# Reading a nanobody interface on a CRM domain

A surface rich in amides, hydroxyls and carboxylates poses a chemical problem: these groups are comfortable in water, and a binder must compensate for the water it displaces. The site studied here, on a CRM domain-containing protein from Betaproteobacteria, combined polar helices with acidic loops and only a few hydrophobic side chains.

Target sequence: MMLNNKQIKALKAEAHHLKTTVSIGSKGITNQVISEITNTINFHELIKIQIQSDTKEDRLKIAKEICQATESEFVQLIGKQAVIFKRKDEESKFSI

Starting nanobody: EVQLVESGGGLVQAGGSLRLSCVASGITLGRYASAWYRQPPGNERDWVATIVRDRIYYADSVKGRFTVSRDNAKNTLYLQMNSLEPEDTATYYCLDAQKNIWGQGTLVTVSS

A model of the two together, with the target as the first chain:
């Protein structure tokens, strides 16, 4: 289910204070990276990841591929940092 | 309360097989990621495999030798380890990603 504009605005505000949890290096999207992101987002719901690619187009592509693989929602990409979100079914920290 | 209990570790010769179990209580496995990690003696904890719903991901070092499965009726995660090598020697841990809970670990020693 896609996030609406109000939900995205709220998540961007929450993400402002987040520190990067997972970095994606020059090897790109590996099973290790997908698993680490999946474990992290299943617990934290909203996370910030670093994508070490030189072009914005490639970073956005990588972020979207990660969202598809982890069943998460894309929130924003600023520079090399992408914010992604996956709400828990139970005991979520987020009311959306 | 949520608890994960690993078992099935032991001493095995190179080329052998072991099956590890991780029994969960207080939480139902399957909707969120569950994972196996291992910590070789004197080294950092390494990722082994992750299962979420029907998707399974393996570390390159174990792909083709290790198989993860889940028995929903028993609320148990398994790690079938075949063609074991001395570098597989480690304490193996299961992780529940929903609650970020680790088990106590089970020791696997592979002798040459």
């Amino acid at each position: 289910m896609m996030l609406n504009n109000k939900q995205i605005k709220a998540l961007k505000a929450e993400a402002h204070h987040l520190k990067t949890t997972v970095s994606i290096g020059s090897k790109g999207i590996t099973n290790q990276v997908i698993s680490e992101i999946t474990n992290t987002i299943n617990f934290h719901e909203l996370i910030k990841i670093q994508i070490q690619s030189d072009t914005k187009e490639d970073r956005l592509k990588i972020a979207k591929e990660i969202c598809q693989a982890t069943e998460s929602e894309f929130v924003q990409l600023i520079g090399k940092q992408a914010v992604i979100f996956k709400r828990k079914d139970e005991e979520s920290k987020f009311s959306i | 309360e949520v608890q994960l209990v690993e078992s099935g570790g032991g001493l095995v010769q190179a080329g052998g097989s072991l099956r590890l179990s991780c029994v969960a209580s207080g939480i139902t496995l399957g909707r969120y990621a569950s994972a196996w990690y291992r910590q070789p003696p004197g080294n950092e904890r390494d990722w082994v495999a992750t299962i979420v719903r029907d998707r399974i991901y393996y570390a390159d070092s174990v792909k083709g030798r290790f198989t993860v499965s889940r028995d929903n009726a028993k609320n148990t995660l398994y790690l079938q380890m075949n063609s074991l090598e001395p570098e597989d020697t480690a304490t193996y841990y299961c992780l529940d990603a929903q609650k970020n809970i680790w088990g106590q670990g089970t020791l696997v020693t592979v002798s040459s």

All structures and binding effects were predicted by computation, and none was measured. Numbering is sequential along each chain and follows no antibody scheme. Target residues are marked as such, and all others belong to the nanobody. Each design was made from the reference, the best design up to that point, beginning with the starting nanobody.

## The CDR loops against the helices and glutamates

Versus the reference, R31Q+R55M+K99L was predicted to bind far worse. R31, R55 and K99 had formed salt bridges with target E90, E71 and E91, respectively, and R55 had also hydrogen-bonded to the backbone of target A69. The mutant could not be placed reliably. Removing so much positive charge opposite acidic loops probably hurt, although no single mutation could be blamed.

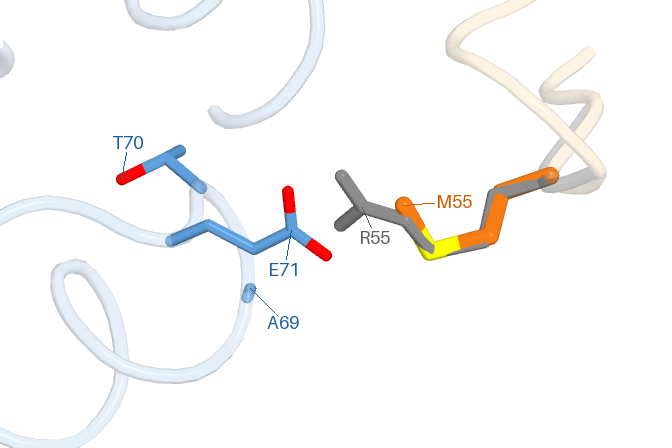
R55M is overlaid on the reference pose near target A69, T70 and E71, with the old side chain gray, the new one orange and target residues blue. These views use one predicted model apiece and draw its polar contacts as dashes; the text goes by what most predictions agree on, which may be fewer bonds.

The predicted affinity conferred by Y57E trailed that of the reference by a wide margin. The tyrosine in CDR2 had rested against target N31 and I34, and no dependable pose emerged with glutamate. A carboxylate is costly to bury and was probably a poor substitute for an aromatic ring beside isoleucine.

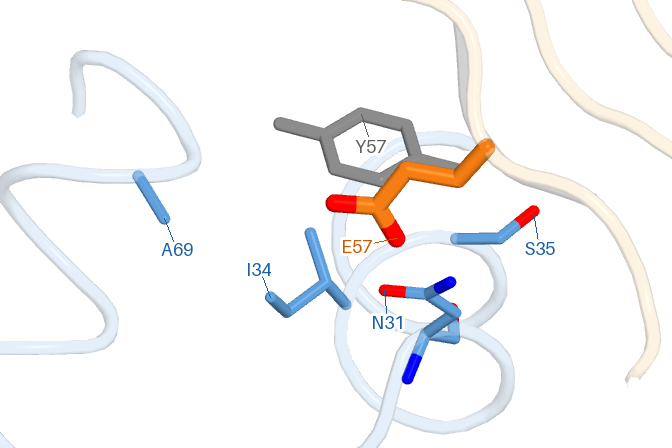
Y57E is overlaid on the reference pose near target N31, I34, S35 and A69.

Incorporating R31S+R53Y+R55K was expected to reduce affinity sharply. R31 had paired with target E90, while R53 and R55 had shared target E71. Of the replacements, only lysine kept a charge. Weaker electrostatic attraction was again a plausible cause, but the binding geometry was too uncertain to show new contacts.

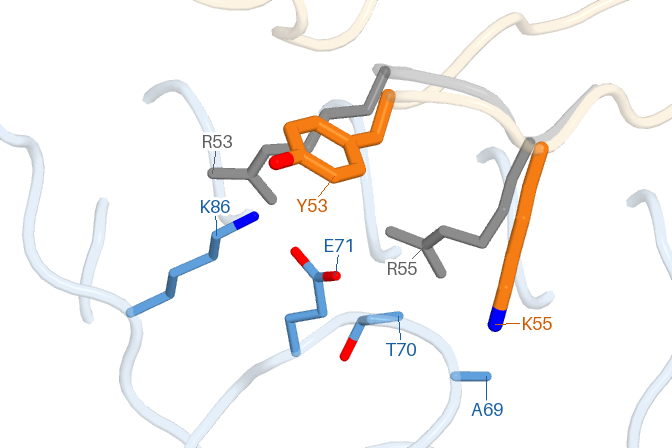
R55K and R53Y are superimposed on the reference pose beside target A69, T70, E71 and K86.

Against the reference, R55K+A97P+N100Q was modelled to bind far better. K55 kept the salt bridge to target E71 but gave up target A69. In CDR3, P97 touched target N42 as well as the N39 that alanine had reached, and Q100 stayed against target F43. Elsewhere, T50 gained packing with target T38, and V52 with target T70 and E71, while Y32 lost its packing with target N42 and K88 and its hydrogen bond to the target D89 backbone. Proline may have stiffened CDR3 in a suitable shape, but the credit belonged to the set. This design became the reference.

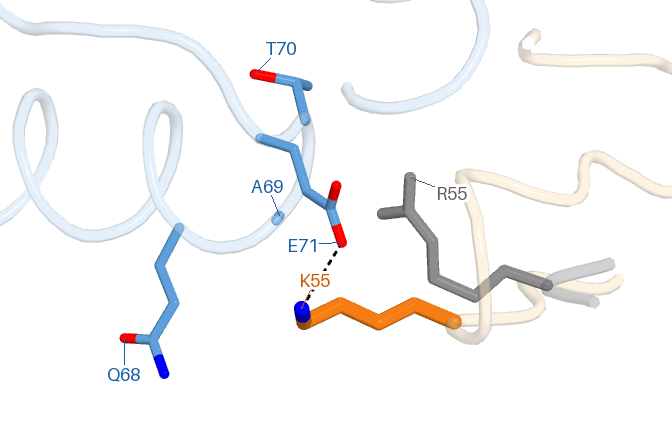
R55K is shown with target Q68, A69, T70 and E71.

The computed affinity with K55R+P97A+Q98R fell far below that of the new reference. R55 bonded to the target A69 backbone in place of the salt bridge, and A97 reached only target N39. R98 kept a backbone hydrogen bond to target K88 and bonded to the target E90 backbone, but lacked glutamine's packing against target N42 and K88. The recent contact changes at Y32, T50 and V52 were reversed, suggesting a return to the earlier seating.

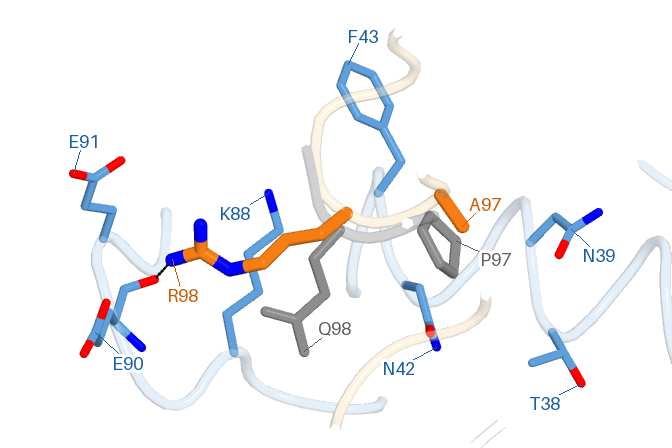
Q98R and P97A are shown near target N39, N42, K88 and E90.

Introducing Y58E was predicted to leave affinity about the same, and it was not carried forward. Either residue hydrogen-bonded to target N31 through its own backbone, which probably explained why the side chain mattered little. P97 lost its contact with target N42 at no evident cost.

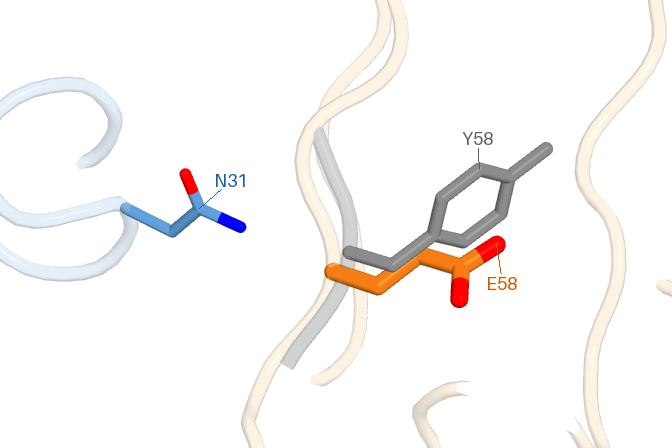
Y58E is shown beside target N31.

Relative to the reference, T50S+K55F+Q100S was predicted to bind far worse, with no trustworthy pose. T50 had lain against target T38, K55 had paired with target E71, and Q100 had leaned on target F43. Serine offers less packing surface and phenylalanine has no charge, so any of the mutations could have contributed.

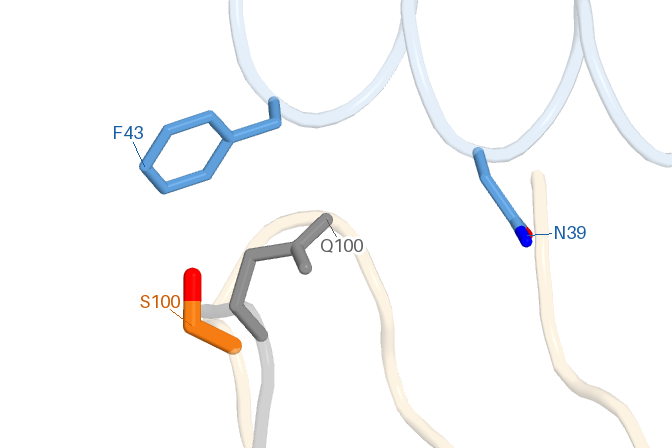
Q100S is overlaid on the reference pose near target N39 and F43.

The modelled affinity conferred by K55R alone roughly equalled that of the reference, so lysine stayed. Arginine preserved the salt bridge to target E71, and also touched target Q68 and bonded to its backbone. The two bases appeared interchangeable here, which pointed to the CDR3 mutations as the source of the earlier gain and its reversal.

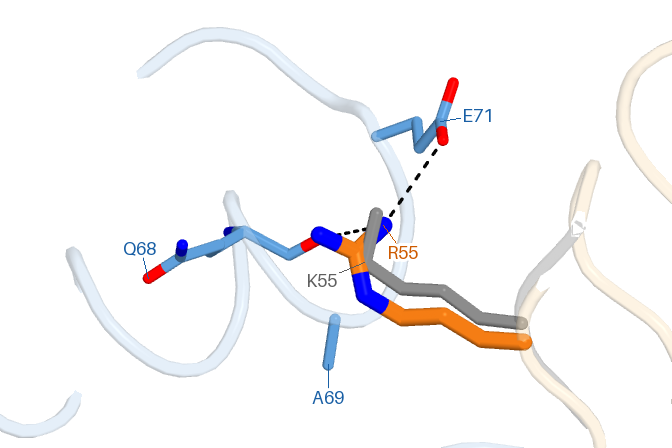
K55R is shown with target Q68, A69 and E71.

Incorporating Y32F+R53P+Y57K was expected to lower affinity greatly. Y32 had touched target D89, R53 had paired with target E71, and Y57 had covered target N31 and I34 while bonding to the target A69 backbone. The mutant's placement was unresolved. Losing the charge at 53 or the ring at 57 could have been responsible, and proline may also have distorted CDR2.

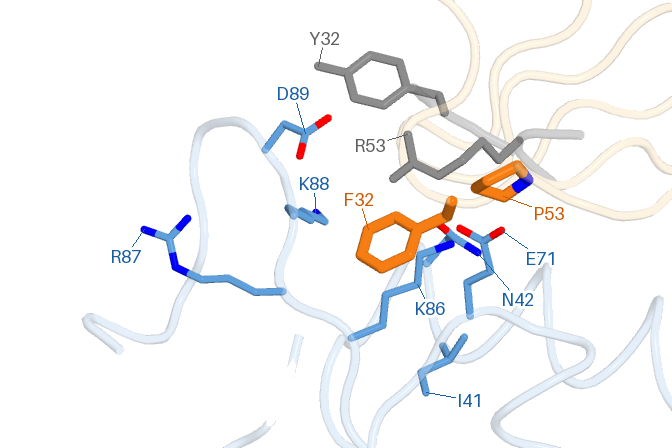
Y32F and R53P are superimposed on the reference pose near target N42, E71, K88 and D89.

## CDR1 and CDR3 between the polar helix and the acidic loop

Versus the reference, P97G+Q98R+Q100N was computed to bind far worse. The original residues had fitted against target N39, N42, F43 and K88, and their replacements yielded no convincing arrangement. Glycine may have loosened the loop, while a longer residue at 98 and a shorter one at 100 may have spoiled its fit.

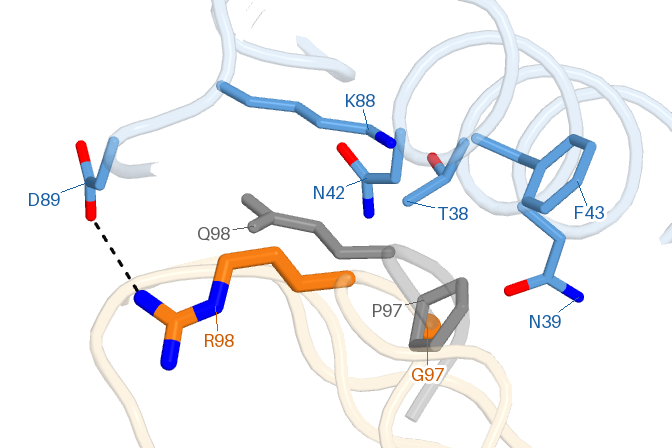
Q98R and P97G are shown near target N39, N42, F43 and K88.

The predicted affinity conferred by Y32R exceeded that of the reference. Tyrosine had rested on target D89, whereas arginine formed a salt bridge with target E90. Q100 also gained a hydrogen bond to the target N39 backbone, while Q98 lost its backbone bond to target K88. A long, positive side chain seemed to suit this acidic loop better than a neutral ring. The design became the reference.

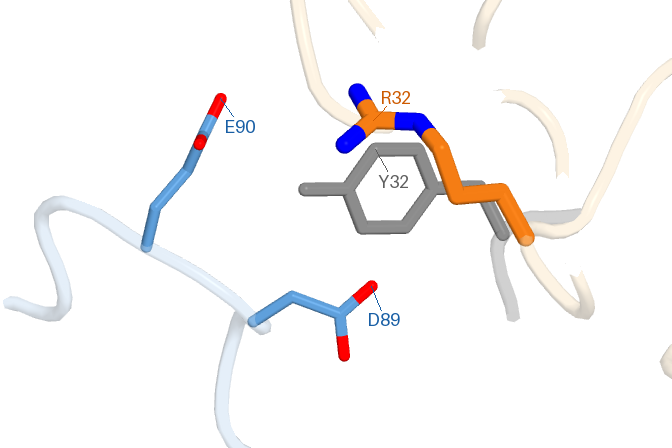
Y32R is shown with target D89 and E90.

Adding K55R+P97G+Q98R was predicted to reduce affinity steeply, and left the pose in doubt. In the updated reference, K55 bonded to the target Q68 backbone, P97 touched target N39, and Q98 lay against target N42 and K88. Because K55R alone had been neutral earlier, suspicion fell on the CDR3 pair.

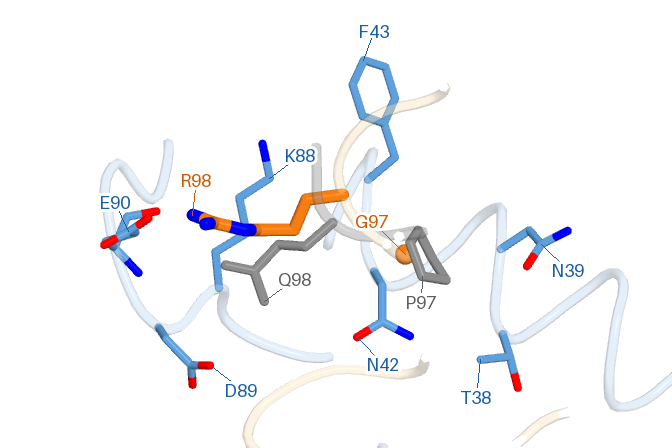
Q98R and P97G are overlaid on the reference pose near target N39, N42, K88 and E90.

Compared with the reference, T50P+K99Y+Q100S was modelled to bind far worse. T50 had contacted target T38, K99 had paired with target E91, and Q100 had engaged target N39 and F43. No new contacts could be assigned reliably. Proline, which lacks a backbone NH, may have disturbed the strand leading into CDR2, but the lost charge and shortened side chain were also candidates.

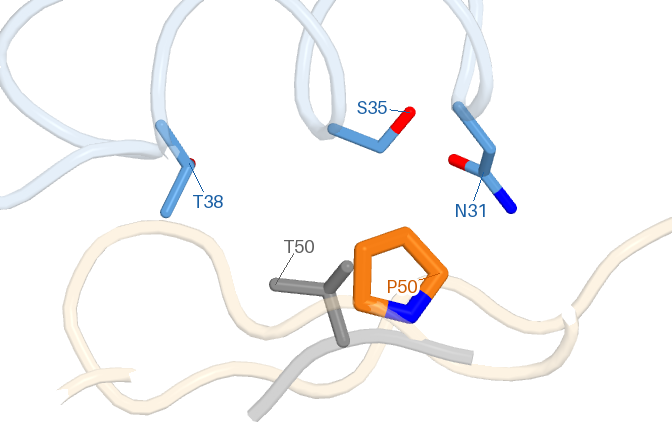
T50P is superimposed on the reference pose near target N31, S35 and T38.

The computed affinity with R32L trailed that of the reference. Leucine settled against target D89, as tyrosine had, and the salt bridge to target E90 disappeared. Q98 regained its backbone bond to target K88, but Q100 lost its bond to target N39 and Y57 its packing with target A69. Hydrophobic bulk apparently could not replace arginine's charge and reach.

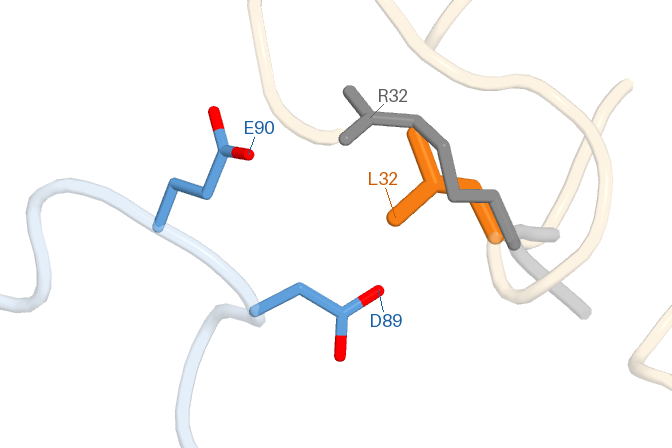
R32L is shown with target D89 and E90.

## CDR2 and CDR3 along the helical face

Incorporating R32A+Y57I+Y58W was expected to reduce affinity. A32 only grazed target D89 and could not pair with target E90. I57 retained target N31 and I34 and added target S35, but lost tyrosine's packing and hydrogen bond at target A69. W58 kept the backbone bond to target N31. The contact of V52 with target T70 and the bond from Q100 to target N39 also vanished. Positions 32 and 57 seemed the likelier causes, though their effects were not separated.

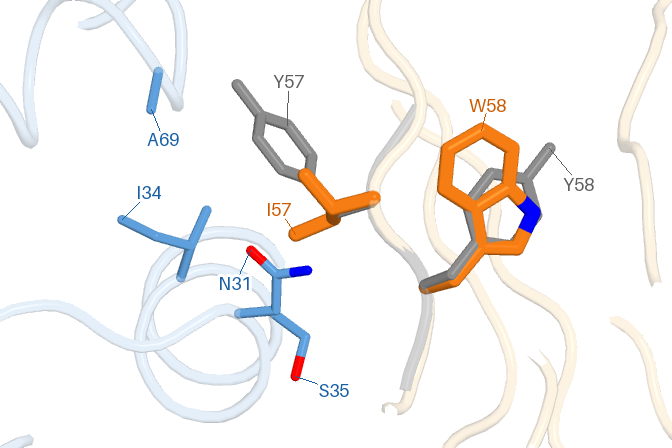
Y57I and Y58W are shown with target N31, I34, S35 and A69.

Versus the reference, T50A+K55E+P97I was predicted to bind far worse, without a well-defined complex. The replaced residues had contacted target T38, Q68 and N39, respectively. Glutamate at 55 could have been repelled by nearby target E71, while alanine reduced the packing surface and isoleucine removed proline's backbone constraint.

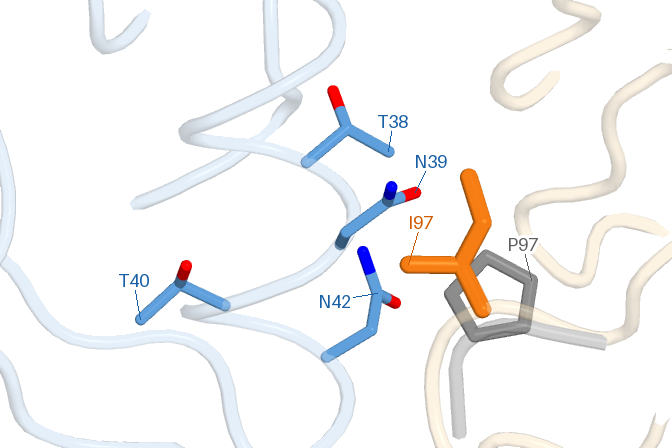
P97I is overlaid on the reference pose near target T38, N39, T40 and N42.

The modelled affinity conferred by R32H+Q98N+Q100S fell far short of that of the reference. Histidine, usually uncharged, touched and hydrogen-bonded to target D89 instead of pairing with target E90. N98 still met target N42 but exchanged packing against target K88 for a backbone bond. S100 touched target F43 without bonding to target N39. All three side chains remained polar but were shorter, suggesting that reach mattered alongside charge.

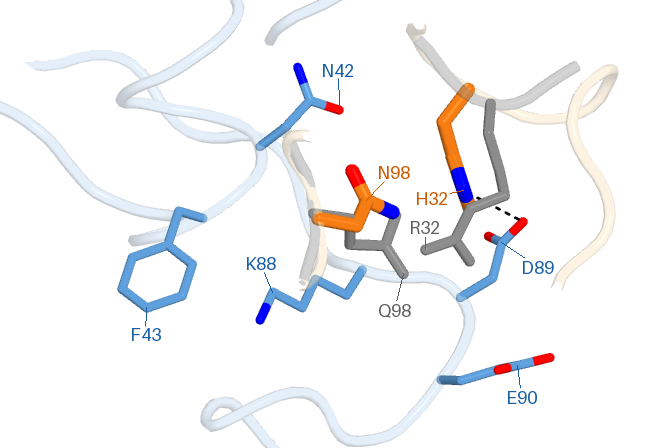
Q98N and R32H are shown near target N42, K88, D89 and E90.

Introducing Q98R alone was predicted to reduce affinity. Arginine made a backbone hydrogen bond to target K88 but lost glutamine's packing against target N42 and K88. R32 gained contact with target D89, while Y57 lost packing with target A69. Extra positive charge was thus not helpful everywhere near the acidic loop, and beside the target's lysine a neutral amide probably fitted better.

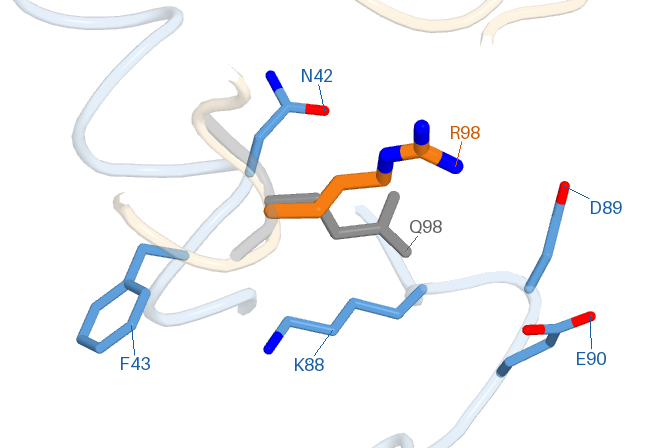
Q98R is shown with target N42, F43, K88, D89 and E90.

Against the reference, P97F was computed to bind about equally well, and proline was retained. Phenylalanine spread from target N39 onto target T38 and N42. W47 and T50 gained hydrogen bonds to target S35, and Q98 touched target D89. In exchange, Y37 and Q100 lost their bonds to target N39, and T50 left target T38. These changes may have cancelled out, and proline's rigidity was evidently not the only way to fill this position.

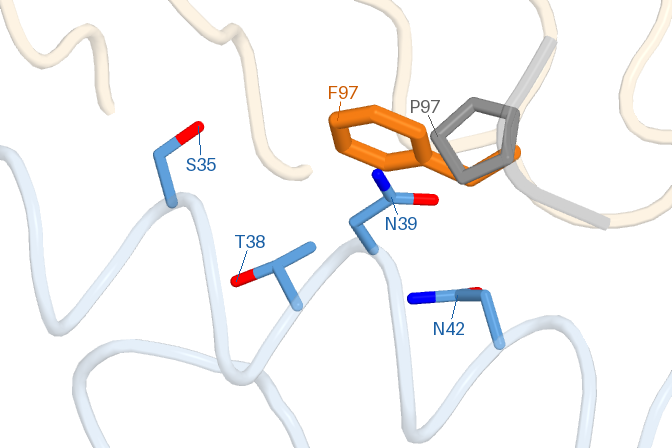
P97F is shown with target S35, T38, N39 and N42.

## The whole interface

The best design carried Y32R+R55K+A97P+N100Q. It was predicted to bind far better than the starting nanobody, and its interface was modelled with confidence.

Final sequence: EVQLVESGGGLVQAGGSLRLSCVASGITLGRRASAWYRQPPGNERDWVATIVRDKIYYADSVKGRFTVSRDNAKNTLYLQMNSLEPEDTATYYCLDPQKQIWGQGTLVTVSS

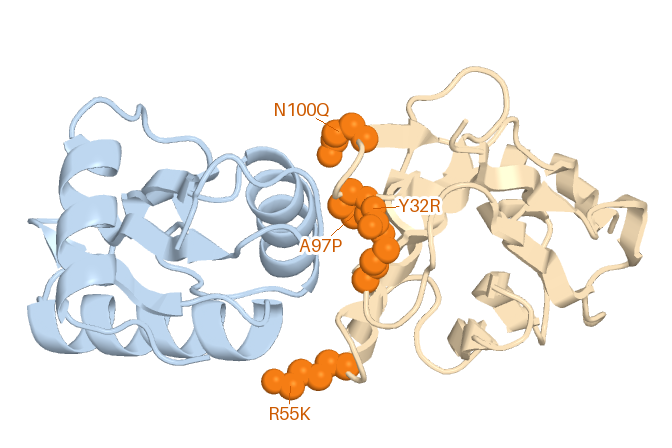
The final complex is shown with the target pale blue, the nanobody pale orange and the side chains that differ from the start as orange spheres.

The predictions favored positive side chains placed opposite the target's acidic loops. The clearest case was arginine at 32, which reached target E90 and outperformed both tyrosine and leucine. R53 paired with target E71 and K99 with target E91, although these were only replaced in combinations. Position 55 accepted lysine or arginine.

Along the helices, the favored arrangement combined close packing with hydrogen bonds. Tyrosine at 57 spanned target N31, I34 and A69, with T50 against target T38 and V52 against target T70 and E71. Framework residues Y37 and W47 also met the helix, but they and V52 were never varied. CDR3 fared best with proline or phenylalanine at 97 over target N39, glutamine at 98 against target N42 and K88, and glutamine at 100 beside target F43, though that last choice was never tested alone. Position 58 made its contact through the backbone and tolerated glutamate.

The predictions argued against glutamate at 57 and arginine at 98. They also disfavored combinations that stripped away the basic residues, put glycine at 97, shortened the CDR3 glutamines or introduced proline at 50 or 53.